Mutating a minibinder against the toxin YhaV

YhaV is a bacterial toxin with endonuclease activity. The site in question brings together its N-terminal strands, a short loop and helices near its C-terminus, a surface that mixes hydrophobic and charged side chains.

Target sequence: MVAAQGWELFAHPLLLDQFDRLVAAVEQERAKKPKTYQSGANAKLLAALRRLIFEVIPEDPARADYRQGTTLGADRKHWFRAKFGGGRFRLFFRYDSKSRIIVYAWVNDETTLRTYGAKTDAYAVFRGMLDKDTPPDSWDALLKAASNEPAVQRLAGAGLTPTEGG

Starting binder, 82 residues: EFSVDVDGLSPSRSASELFQVAALLLVRLRDDDAAFERARSALGRLRRLRREIASASRGGRESRRRISAAVAEIRRELRALQ

Predicted starting complex, target first:
Amino acid sequence: MVAAQGWELFAHPLLLDQFDRLVAAVEQERAKKPKTYQSGANAKLLAALRRLIFEVIPEDPARADYRQGTTLGADRKHWFRAKFGGGRFRLFFRYDSKSRIIVYAWVNDETTLRTYGAKTDAYAVFRGMLDKDTPPDSWDALLKAASNEPAVQRLAGAGLTPTEGG
Amino acid sequence: EFSVDVDGLSPSRSASELFQVAALLLVRLRDDDAAFERARSALGRLRRLRREIASASRGGRESRRRISAAVAEIRRELRALQ
């Protein structure tokens, strides 16, 4: 169970898989270059993503900066995104003010760039994913996928930063 | 560790399942203020209980019985809201 600033935080398995891959990439770089890996692109991306998920977005998920308008389609204004990494990356999420719940769903990470090319429009990719209902566009289905025990435990672990030496 | 509850699940797993139920009820009950507040209260109790379970490696039999009873009570309340 993860909460920040009065918000209950959840993440869809799509994002959790991306986060796990990023962590694994950083750990491999740490093993190869233990003194310099933190200045690498993956380590910086991981730090930025953790900060967005657990600190920055929970400060106010309703910020105008997160609105994408109708870019994902006219009926998808309930999807928001935070830009990071010099504007190259977008973290897509939903929130509900009455229940104080945030669900993080997907990021256009390095795997997306490798699969669809470096110039691929993240909105076009995510729109296509929503058209296939993966992640679900329904709030109920999205939250159900993100709130089971495995997903909750995975997100809680994502908030823990390994210390050097343990 | 903890004994299983009436459904054959550990207190930790039972609390996690109930947390999901409570979170979904917050969305579904949004237009019924009294029921919404009961679900929100249950979610808060489950959050505190999960912390107690995580720290209960030192707990005795009485502590485990109290946790199991709290889980059972919350389950009954959430069933009444469904």

Every structure here, and every gain, loss or tie in binding, is computed rather than measured. Each variant is made from the baseline, the best design up to that point, and compared with it.

1. F19->M replaces a ring in the binder's first helix that lies against target M1 and F10. Benchmarked against the baseline, the variant ranks far lower for predicted binding. The binder can no longer be placed with confidence. A flexible methionine probably cannot supply the broad, rigid face that phenylalanine offers this hydrophobic patch.

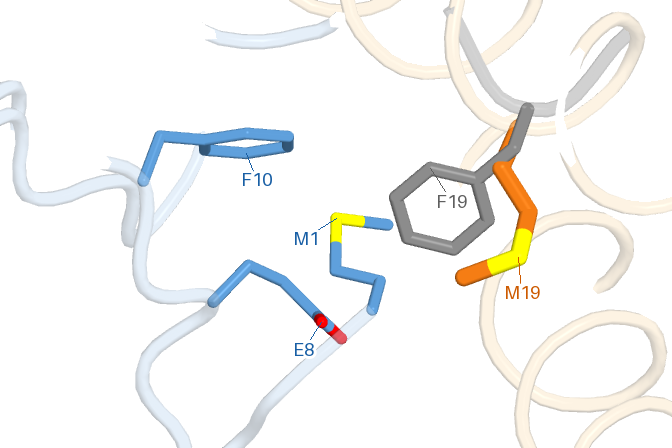
F19->M near target M1, E8 and F10, with the old side chain gray, the new one orange and target residues blue. Only one of the repeated predictions is pictured each time, with dashes for its possible hydrogen bonds; the text goes by what most predictions agree on, which may be fewer bonds.

2. D31->Y changes a binder loop residue that makes no steady contact with the target. The predicted consequence is weakened binding. Tyrosine makes no steady contact either, so the interface does not explain the loss; aspartate may help shape the turn between the helices.

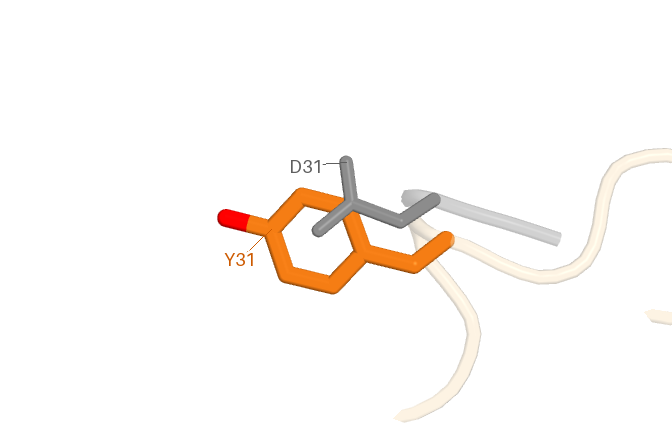
D31->Y, with no target residue close enough to draw.

3. L26->F alters a first-helix leucine that rests against S99 in the target's loop. The computed outcome, relative to the baseline, is a large loss. No reliable binding mode emerges, which suggests that the space beside the loop is too tight for a ring.

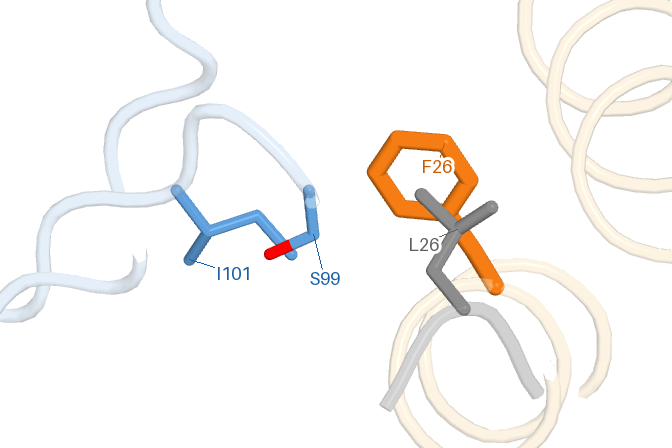
L26->F near target S99 and I101.

4. F36->W enlarges a ring in the binder's second helix that covers target K98 and S99. In this binder, the mutation is predicted to reduce binding sharply. The model does not settle on a complex. Aromatic character alone is evidently not enough, and the larger indole may crowd the loop.

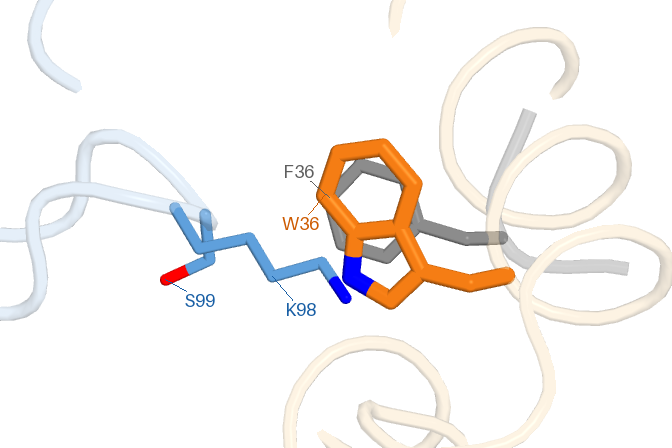
F36->W near target K98 and S99.

5. R30->D reverses the charge of a binder loop arginine that forms a salt bridge with target D96 and meets K98 through both packing and a backbone hydrogen bond. Against the baseline, the variant ranks far lower for predicted binding. Its placement on the target becomes uncertain. Aspartate cannot form that salt bridge and would probably repel D96.

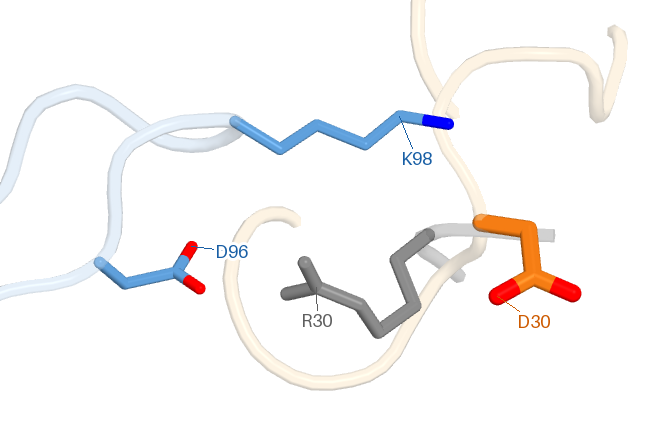
R30->D, with the variant laid onto the earlier design's pose, near target D96 and K98.

6. S16->L swaps out a small polar residue in the first helix that touches target E149. The expected consequence is strengthened binding. Leucine keeps E149 and also reaches M1 and Q153, apparently filling room that serine leaves empty. Even glutamate and glutamine have aliphatic stems that a hydrophobic side chain can cover. This variant becomes the baseline.

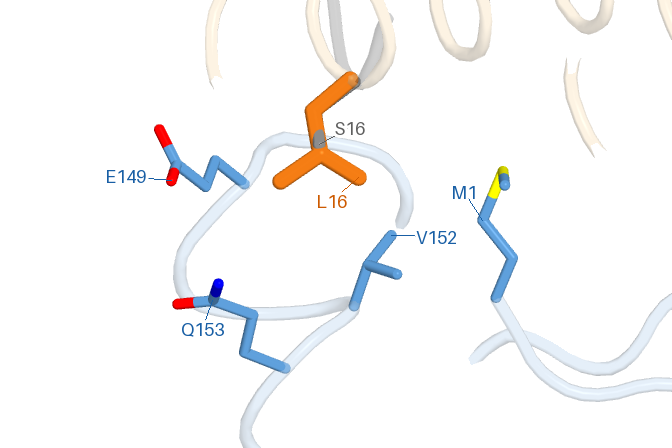
S16->L near target M1, E149, V152 and Q153.

7. L43->I moves the branch point of a second-helix side chain that leans on target E8. The predicted outcome is a gain over the baseline. Isoleucine only grazes E8, but binder F19 now reaches that residue and binder V27 picks up target D140. The benefit may therefore be indirect, with the new shape letting neighboring side chains seat better. The baseline now carries S16->L + L43->I.

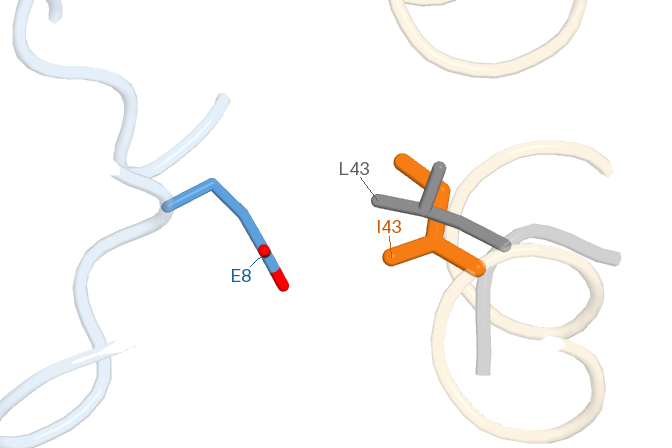
L43->I near target E8.

8. V27->H changes a first-helix valine that sits against target W139 and D140. The mutation leaves computed binding about the same. Histidine keeps W139 but loses D140. Elsewhere, binder R47 gains contact with target M1, while the salt bridges from binder R28 to D140 and R30 to D96 disappear. These changes may offset one another, though the contacts alone do not show how. The baseline keeps valine.

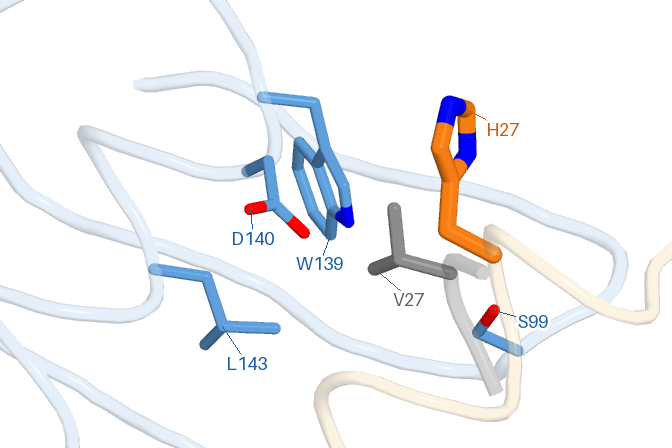
V27->H near target S99, W139, D140 and L143.

9. Q20->V replaces a first-helix glutamine that hydrogen-bonds to target S147 and the backbone of K144, and lies along S147 and N148. Set against the baseline, the variant ranks far lower for predicted binding. Valine touches L143 instead, and the binder shifts. Its L16 trades target E149 and Q153 for F10 and V152, its F19 gains I101, and its V27 leaves W139. The glutamine's hydrogen bonds probably hold the helix in register, and the new hydrophobic contacts do not make up for them.

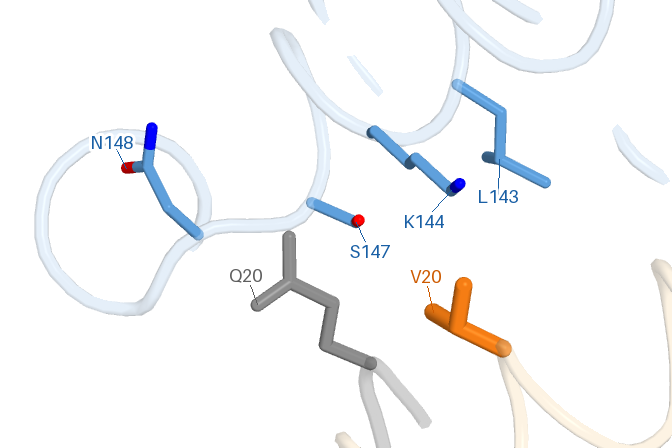
Q20->V near target L143, K144, S147 and N148.

10. F2->Y adds a hydroxyl near the binder's N-terminus, where phenylalanine has no lasting contact with the target. The predicted consequence is essentially preserved binding. Tyrosine also stays clear, as suits a conservative change away from the interface. The baseline is unchanged.

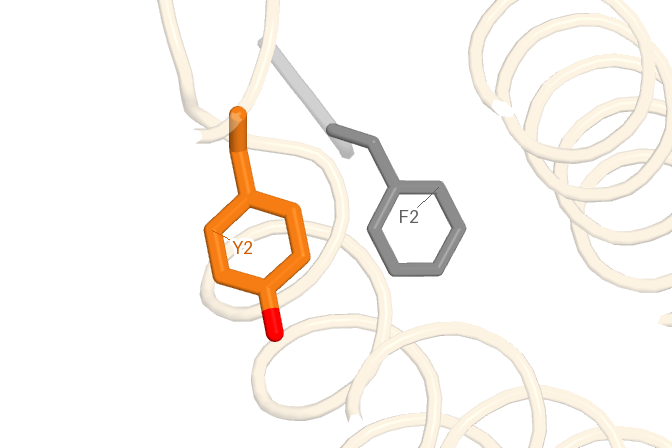
F2->Y, with the old binder laid onto the new pose and no target residue close enough to draw.

11. L26->Y returns to the binder leucine beside target S99. The modelled outcome is a large loss relative to the baseline. As with phenylalanine, there is no trustworthy placement. A hydroxyl that might pair with serine brings no rescue, so the bulk or flat shape of the ring is the likely problem in both cases.

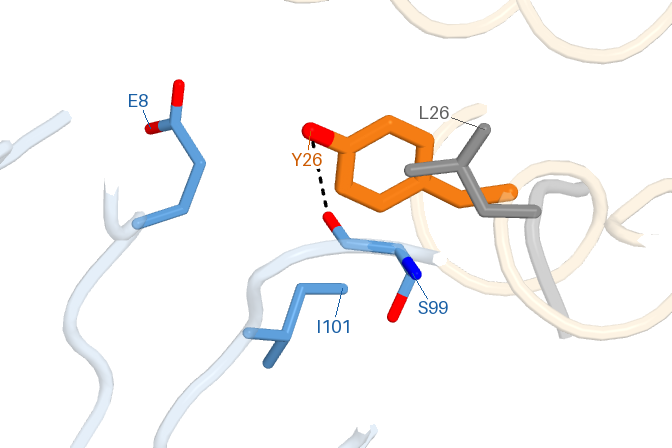
L26->Y near target E8, S99 and I101.

12. S12->R puts a long, positive side chain near the start of the first helix, where serine has no stable target partner. In this binder, the mutation is expected to reduce binding. Arginine finds no partner either, so the contacts leave the result unexplained. Serine may simply suit the beginning of this helix better.

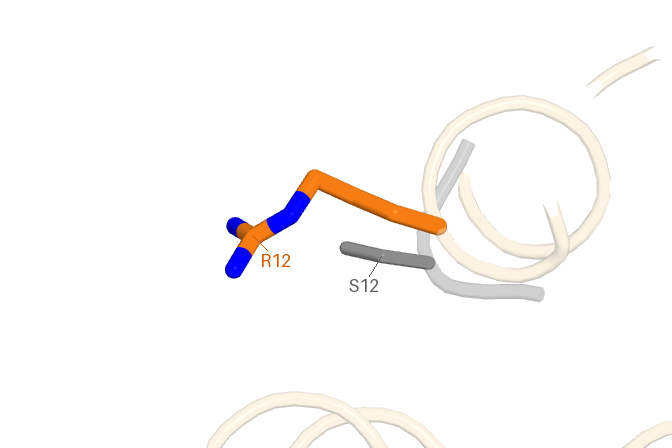
S12->R, with no target residue near enough to be shown.

13. F19->L revisits the binder phenylalanine, which in the current baseline touches target M1, E8, F10 and V152. The variant ranks below the baseline for predicted binding. Leucine retains M1, F10 and V152 but gives up E8. Binder L16 gains V152 and binder L46 gains M1, while binder R28 loses its salt bridge to D140 and binder R40 its hydrogen bond to the K98 backbone. Together with the methionine result, this suggests that the patch prefers a ring to an aliphatic chain.

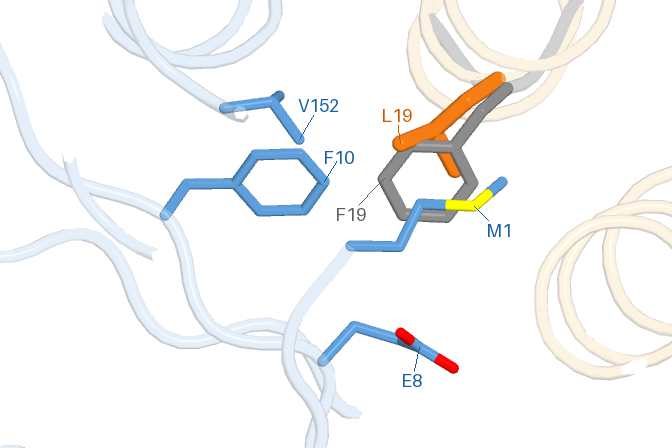
F19->L near target M1, E8, F10 and V152.

14. R47->Q neutralizes a second-helix arginine that forms a salt bridge with target E8. The computed consequence is greatly weakened binding. The complex is no longer modelled convincingly. Glutamine is shorter and uncharged, so this ion pair is probably an important anchor for the second helix.

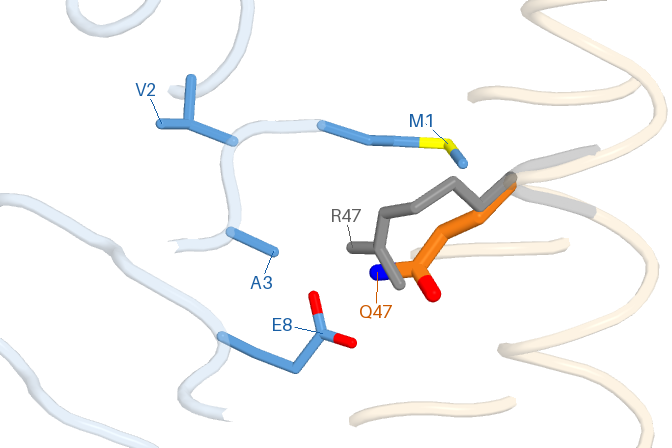
R47->Q, with the variant laid onto the earlier design's pose, near target M1, V2, A3 and E8.

15. R13->Y replaces the first-helix arginine that pairs with target E149. The predicted outcome, compared with the baseline, is a loss. Tyrosine still lies against E149 but cannot complement its charge. That may matter all the more because binder E17, also negative, is close to E149 in the baseline.

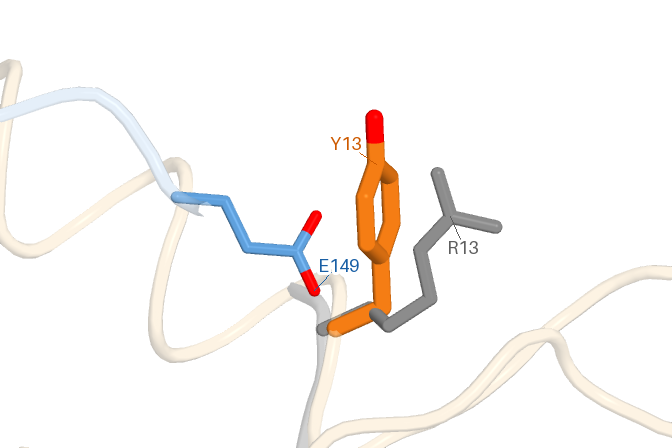
R13->Y near target E149.

The best design overall is S16->L + L43->I. It is predicted to bind far better than the starting design, and its interface is modelled with confidence.

Final binder: EFSVDVDGLSPSRSALELFQVAALLLVRLRDDDAAFERARSAIGRLRRLRREIASASRGGRESRRRISAAVAEIRRELRALQ

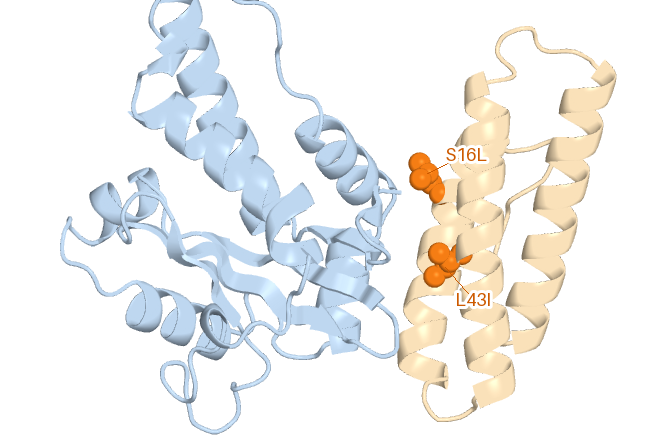
The whole final complex, with the target pale blue, the binder pale orange and the side chains of S16->L + L43->I as orange spheres.

Against YhaV, the predictions favor a close-fitting hydrophobic center held by specific polar contacts. On the binder's first helix, they favor phenylalanine at 19 against target M1 and F10, leucine at 16 reaching M1, E149 and Q153, and glutamine at 20 bonding to S147 and the K144 backbone. Arginines at binder positions 13, 30 and 47 suit the target's acidic E149, D96 and E8. Around the target's K98 and S99, leucine at 26 and phenylalanine at 36 fit best among the residues tried. Isoleucine is preferred to leucine at 43, and position 27 accepts valine or histidine beside target W139.

The predictions argue against rings at 26, a larger ring at 36, aliphatic replacements at 19, giving up the hydrogen bonds at 20, and removing the charge at 13, 30 or 47. They also caution against treating residues outside the interface as free to change: binder F2 tolerates tyrosine, but D31 and S12 fare better left alone.